# Substitutions in a minibinder against peptide-methionine (S)-S-oxide reductase

The target is a bacterial peptide-methionine (S)-S-oxide reductase.

Target sequence: MQRIGFGGSCYWCTEAIFRSLVGVEKVEQGWIQAKQLGDFAEGVIVAFDESKISLQSLIEIHLHTHSATSEHALREKYRSAVYILDGHQRLQAQESLALLQGDFEQPLVTQVLDFKDFKLSKPEYQDYYFSDPDKPFCVNVITPKLRALMDKFDNKLTNEAKSVITKQS

Starting binder sequence: SSPEARAIRARTVEKAKQLIERNNTPELYRALDALYIGEITAAQLLRLVKTLIKGERKHRSRQ

All structures and binding effects are computed rather than measured, and may be mistaken.

## p.Leu52Val and p.His59Tyr

The first mutant alters binder helix 3, where Leu52 rests against target Pro136 and His59 has no lasting contact with the target. In the presence of both substitutions, predicted binding appears enhanced, and the mutant becomes the parent, the design on which further substitutions are made.

Val52 still meets Pro136, and Tyr59 finds no steady partner. In binder helix 2, Glu27 and Ala31 now lie against target Phe137, with Glu27 hydrogen bonding to its backbone. The benefit may therefore be indirect, and neither substitution can be credited alone.

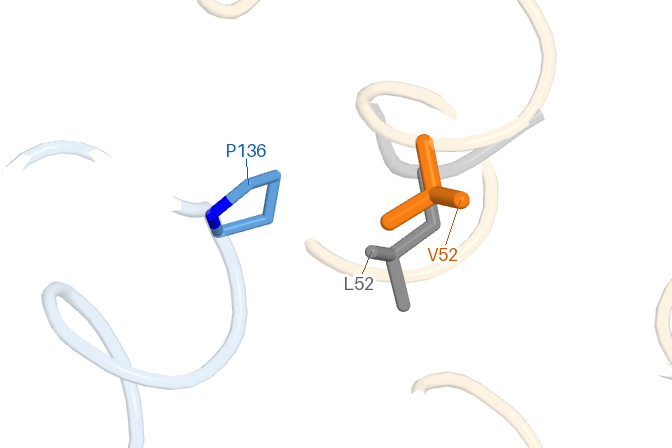
The p.Leu52Val substitution beside target Pro136, with the old side chain gray, the new one orange and the target blue. Throughout, dashed lines are the polar contacts of just the one model drawn; a bond that most other predictions lack is treated as absent in the text.

## p.Tyr29Met and p.Glu39Leu

Binder Tyr29, in helix 2, grazes target Lys77, while loop residue Glu39 forms a salt bridge with target Lys145. Checked in silico, the double substitution looks like a downgrade, and the parent stays.

Met29 makes no steady contact, and Leu39 only brushes Lys145. Losing the charge pair is a plausible cost, although the two changes are not separated.

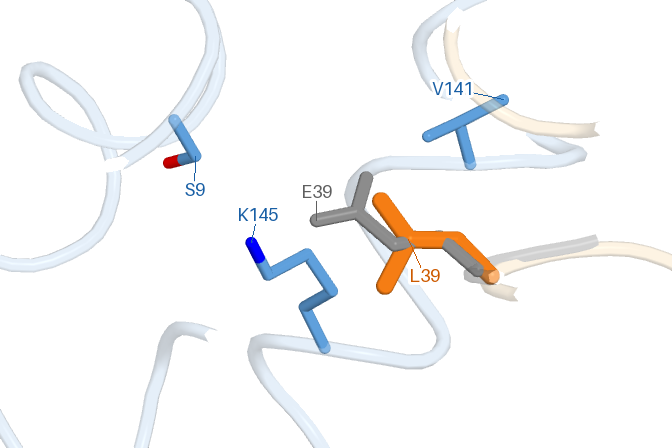
The p.Glu39Leu substitution with target Ser9, Val141 and Lys145.

## p.Glu27Met and p.Ala31Leu

Binder Glu27 touches target Trp12, Pro136 and Phe137 and hydrogen bonds to the Phe137 backbone; binder Ala31 also meets Phe137. Built from the parent, this mutant is predicted to be the weaker binder and is set aside.

Met27 retains Trp12 and Phe137 but lacks the hydrogen bond, and Leu31 stays against Phe137. Binder Tyr36 gains target Leu74, while binder Ile40 leaves target Val141. The missing polar bond may matter, but this pair alone cannot show which substitution is responsible.

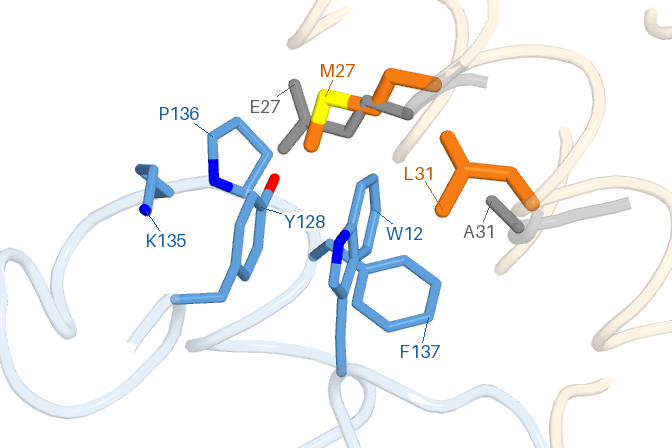
The p.Glu27Met and p.Ala31Leu substitutions with target Trp12, Pro136 and Phe137.

## p.Asp33Gln

Asp33, in binder helix 2, sits against target Leu74 and Tyr78, hydrogen bonds to Tyr78 and forms a salt bridge with target Lys77. When it is glutamine that occupies this position, predicted binding worsens, so aspartate is kept.

Gln33 still touches Leu74 and hydrogen bonds to both Lys77 and Tyr78, but the salt bridge and the packing against Tyr78 are gone. A neutral amide seems an incomplete replacement for a carboxylate beside this lysine.

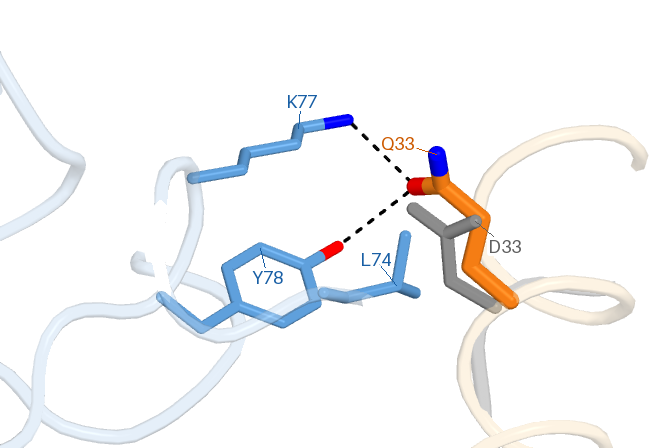
The p.Asp33Gln substitution with target Leu74, Lys77 and Tyr78.

## p.Ile40Trp

Binder loop residue Ile40 leans on target Val141. With p.Ile40Trp, the modelled complex seems more loosely bound, and the parent is retained.

Trp40 also reaches Val141, but the binder shifts. Its Tyr36 and Leu48 gain target Leu74 and Val141, respectively. In exchange, binder Glu27 loses its backbone hydrogen bond, Ala31 leaves target Phe137, and Glu39 stops packing against target Lys145. The bulky indole probably fits only by disturbing contacts elsewhere.

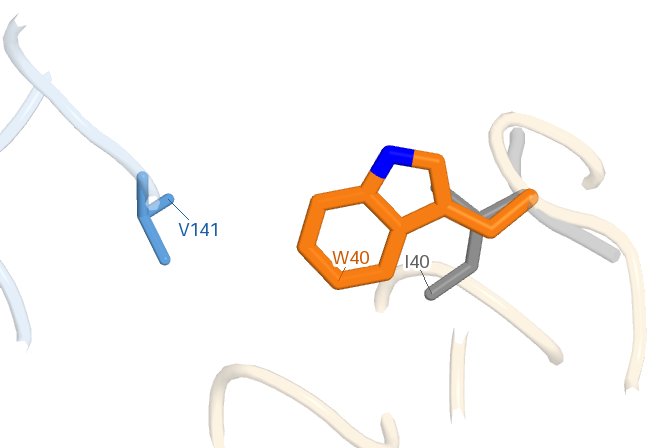
The p.Ile40Trp substitution at target Val141, with the old binder laid onto the new pose.

## p.Pro26Trp and p.Arg30Ile

In binder helix 2, Pro26 touches target Tyr125. Binder Arg30 lies against target Cys10, Tyr11, Trp12 and Phe137, hydrogen bonds to Tyr11 and pairs with target Glu42, despite the nearby positive charge of target Lys77. The mutant's predicted grip loosens sharply, and it is dropped.

Trp26 contacts Trp12 and Tyr125 and hydrogen bonds to Tyr11. Ile30 keeps Cys10, Trp12 and Phe137 but loses Tyr11 and Glu42. The added aromatic surface apparently cannot offset the loss of arginine's reach and charge, though Trp26 may carry its own cost.

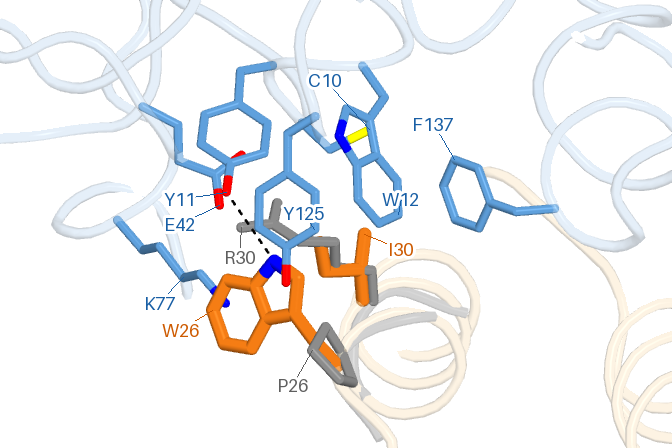
The p.Arg30Ile and p.Pro26Trp substitutions with target Tyr11, Trp12, Glu42 and Tyr125.

## p.Arg30Phe and p.Asp33Glu

Binder Arg30 and Asp33 form salt bridges with target Glu42 and Lys77, respectively. In the presence of these substitutions, computed binding appears diminished, and neither is carried forward.

Glu33 preserves the salt bridge and the hydrogen bond to target Tyr78. Phe30 lies among target Tyr11, Trp12 and Phe137 but offers Glu42 no charge. Position 30 is thus the likelier source of the decline, although the longer acid is not tested alone.

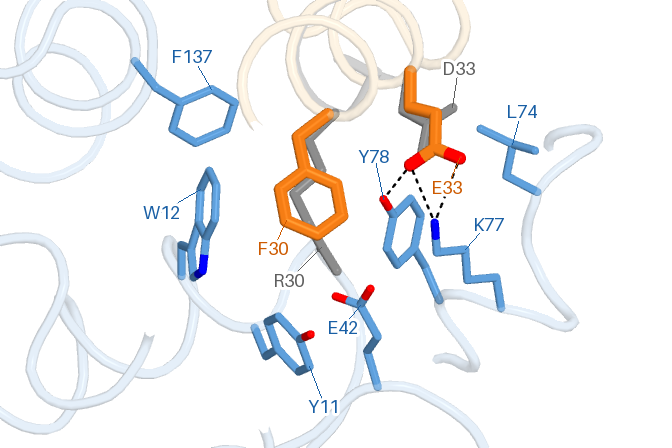
The p.Arg30Phe and p.Asp33Glu substitutions with target Trp12, Glu42, Lys77 and Tyr78.

## p.Ala31Leu

Binder Ala31, which touches target Phe137, is now replaced on its own. Checked in silico, p.Ala31Leu looks like an upgrade, and this mutant becomes the parent.

Leu31 stays against Phe137 as the binder settles into a different pose. Binder Tyr36 meets target Leu74, Glu56 meets target Pro136, and Tyr59 hydrogen bonds to target Asp132. The binder gives up the Glu27 bond to the Phe137 backbone and packing by Glu39 and Ile40. The larger hydrophobic side chain may seat the binder more favorably, which points to Met27 as the liability in the earlier pair.

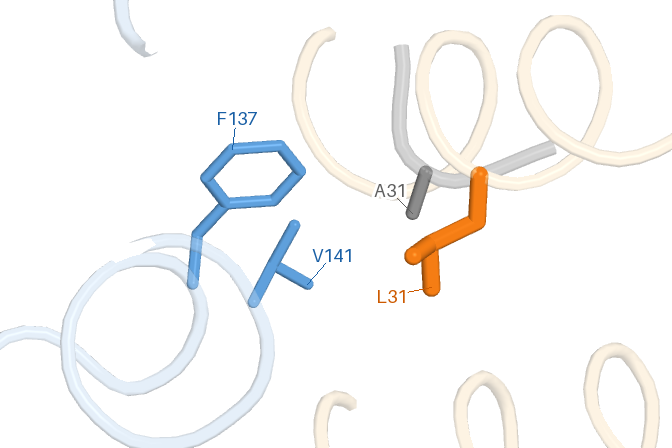
The p.Ala31Leu substitution with target Phe137 and Val141.

## p.Leu48Phe

Leu48, in binder helix 3, only skims target Asn140. Built from the new parent, the p.Leu48Phe mutant is expected to be the weaker binder and is not kept.

Phe48 presses more fully on Asn140, and binder Val52 gains target Pro136. However, binder Tyr36 leaves target Leu74, and Tyr59 stops packing against target Asp132 and Lys135. The local gain seems to come at the expense of more useful contacts.

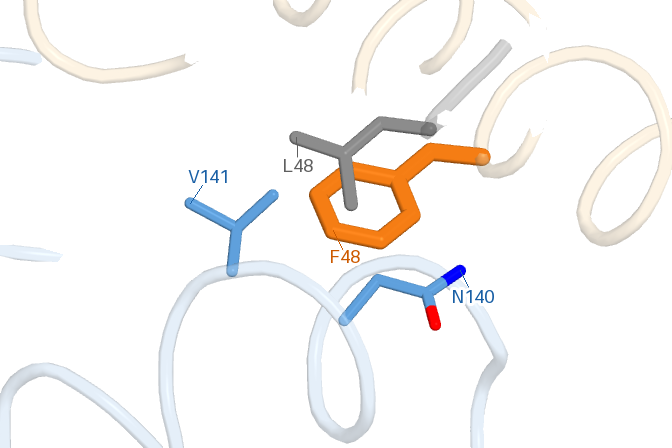
The p.Leu48Phe substitution with target Asn140 and Val141.

## p.Glu39Asn

Binder Glu39 still forms its salt bridge with target Lys145. When it is asparagine that fills this loop position, predicted binding holds, and the parent remains unchanged.

Asn39 hydrogen bonds to target Ser67 instead. Binder Pro26 also gains target Trp12, and Arg30 bonds to target Tyr78. The salt bridge appears replaceable, perhaps because asparagine, unlike the earlier leucine, finds another polar partner.

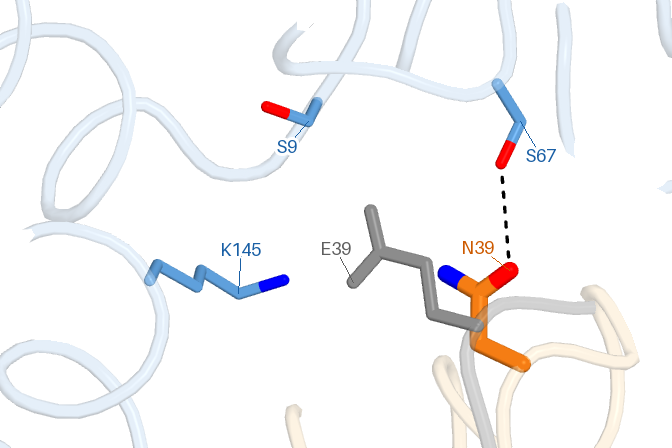
The p.Glu39Asn substitution with target Ser9, Ser67 and Lys145.

## p.Arg30Phe and p.Leu35Tyr

Binder Arg30 contacts target Cys10, Tyr11, Trp12 and Phe137 and pairs with target Glu42, whereas Leu35, on the same helix, has no steady target contact. With both substitutions, the modelled complex seems more loosely bound, and the parent stands.

Phe30 touches all of those residues, and binder Pro26 gains Trp12, but the salt bridge is absent. Tyr35 does not engage the target. This again suggests that packing at position 30 cannot replace charge, though an effect of Tyr35 within the binder is possible.

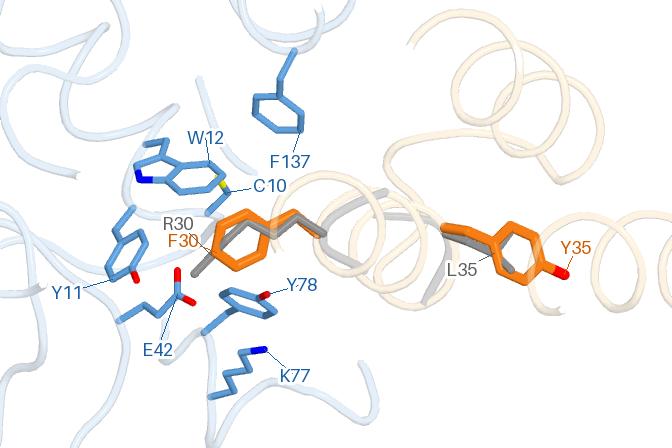
The p.Arg30Phe and p.Leu35Tyr substitutions with target Cys10, Tyr11, Trp12, Glu42 and Phe137.

## p.Glu27Phe and p.Leu48Ile

In this parent, binder Glu27 lies against target Trp12 and Phe137 and hydrogen bonds to target Tyr128, while binder Leu48 grazes target Asn140. The mutant's computed grip loosens greatly, and it is discarded.

Phe27 keeps only Trp12. Ile48 meets Asn140 and binder Val52 gains target Pro136, but binder Glu56 and Tyr59 leave that proline and Arg30 leaves target Cys10. As with methionine, a nonpolar residue at position 27 forfeits a hydrogen bond, a likely cost to which Ile48 may add.

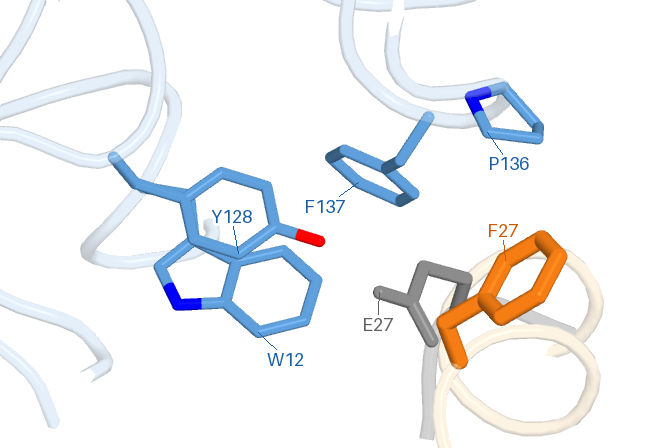
The p.Glu27Phe substitution with target Trp12, Tyr128, Pro136 and Phe137.

## p.Ala34Phe and p.Val52Leu

Ala34, in binder helix 2, has no lasting target contact, and binder Val52 only brushes target Pro136 and Asn140. In the presence of the two larger residues, predicted binding appears enhanced, and both pass into the new parent.

Phe34 reaches target Cys10, Phe137 and Val141, while the restored Leu52 covers Pro136, Phe137 and Asn140. Binder Arg30 gains a hydrogen bond to target Tyr78, although binder Leu31 and Glu56 ease away from the target. Both substitutions plausibly help bury a largely hydrophobic patch, in unknown shares.

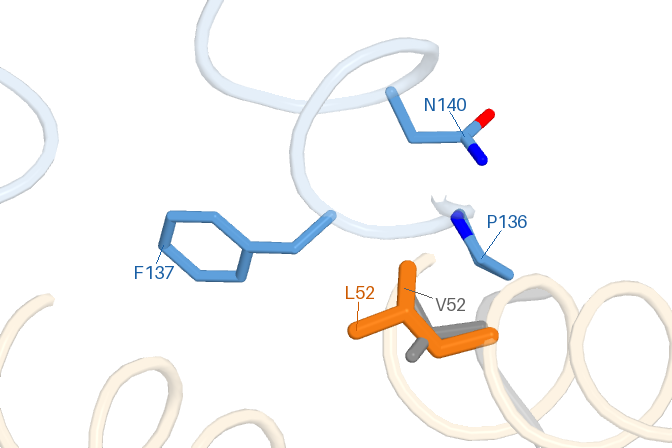
The p.Val52Leu substitution with target Pro136, Phe137 and Asn140.

## p.Leu31Ser and p.Glu56Tyr

Binder Leu31 now makes only glancing contact with target Phe137 and Val141, as does helix 3 residue Glu56 with target Pro136. Checked in silico, this mutant looks like a severe downgrade, and the parent stays.

Ser31 remains in marginal contact, and Tyr56 has no steady partner. Binder Leu52 loses target Asn140, and Tyr59 loses packing against target Asp132 and Asp134. The direct contacts do not explain so large a decline; Leu31 may support the binder's own helical packing.

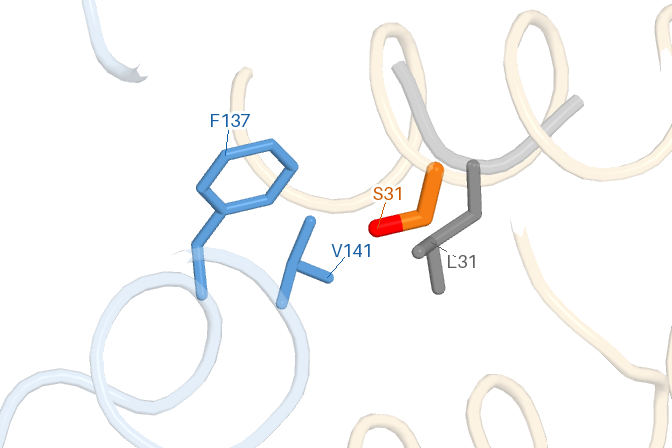
The p.Leu31Ser substitution with target Phe137 and Val141.

## p.Leu52Val and p.Glu56Lys

Binder Leu52 spans target Pro136, Phe137 and Asn140, while Glu56 just reaches Pro136. Built from the same parent, this mutant is predicted to be the weaker binder and is set aside.

Val52 retains only Pro136, and Lys56 stays peripheral. Binder Leu31 gains Phe137 and Ile37 gains target Tyr78, but Glu27 stops packing against target Tyr128. Valine's shorter reach or the charge reversal could be responsible. Since Val52 accompanied an improvement in the first mutant, any preference for leucine may depend on its neighbors.

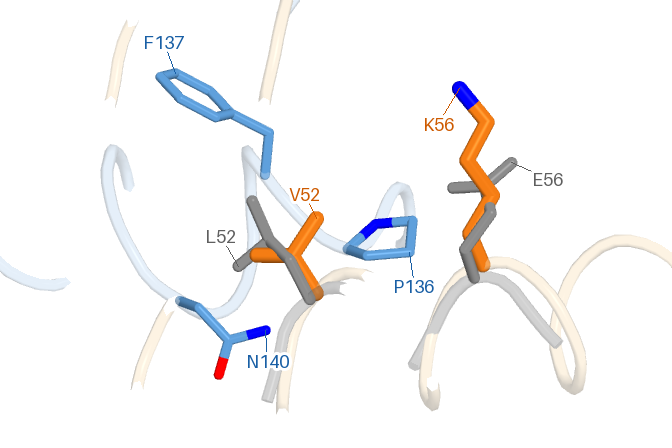
The p.Leu52Val and p.Glu56Lys substitutions with target Pro136, Phe137 and Asn140.

## p.Phe34Val

Binder Phe34 rests on target Cys10, Phe137 and Val141. When it is valine that takes its place, predicted binding worsens, so phenylalanine is retained.

Val34 makes no steady target contact, and binder Glu27 loses its packing against target Tyr128. New contacts from binder Leu31, Ile37 and Leu48 do not compensate. This single substitution supports a contribution from the ring itself, which probably spans a gap that alanine and valine cannot.

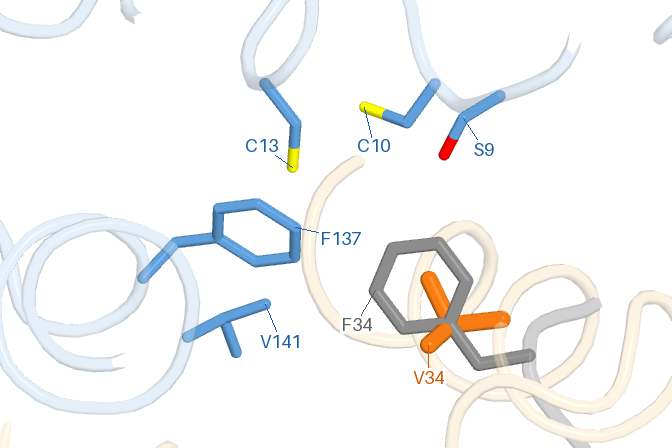
The p.Phe34Val substitution with target Cys10, Phe137 and Val141.

## p.Asp33Ser and p.Leu48Phe

Binder Asp33 engages target Leu74, Lys77 and Tyr78, whereas binder Leu48 lightly touches target Asn140. With these substitutions, the modelled complex seems far more loosely bound, and neither is kept.

Ser33 still touches Tyr78 but loses Leu74, the salt bridge and the hydrogen bond. Phe48 only grazes Asn140. Serine probably lacks the reach and charge this site favors, though p.Leu48Phe, unfavorable alone in an earlier parent, may share the cost.

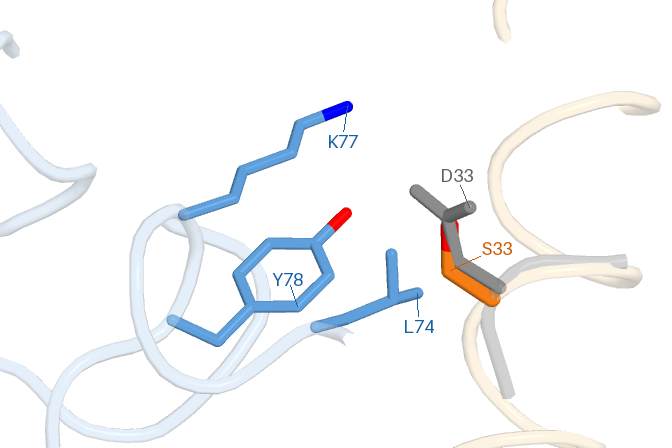
The p.Asp33Ser substitution with target Leu74, Lys77 and Tyr78.

## The design with p.Ala31Leu, p.Ala34Phe and p.His59Tyr

The best design overall carries these three substitutions, with position 52 returned to leucine. It is predicted to bind far better than the starting design, and its interface is modelled with confidence.

Final binder sequence: SSPEARAIRARTVEKAKQLIERNNTPELYRLLDFLYIGEITAAQLLRLVKTLIKGERKYRSRQ

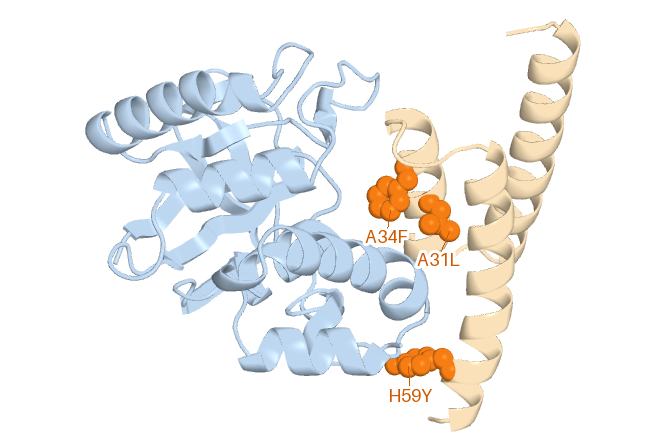
The whole final complex, with the target pale blue, the binder pale orange and the side chains that differ from the start as orange spheres.

The predictions favor a binder whose helix 2 combines charged anchors with hydrophobic bulk. Glu27 hydrogen bonds to target Tyr128, Arg30 reaches past aromatic residues to target Glu42, and Asp33 engages target Lys77 and Tyr78. The patch around target Phe137 favors an aromatic ring at binder position 34, leucine at 31 and, less certainly, leucine at 52. Binder Tyr36 and Ile37 cover target Leu74, and Tyr59 bonds to target Asp132, although none of these is tested alone. Binder position 39 accepts either glutamate or asparagine.

The predictions disfavor mutants with nonpolar residues at binder positions 27 or 30, neutral residues at 33, or small side chains at 31 or 34. They also disfavor tryptophan at 40 and phenylalanine at 48, where added bulk appears to cost contacts elsewhere.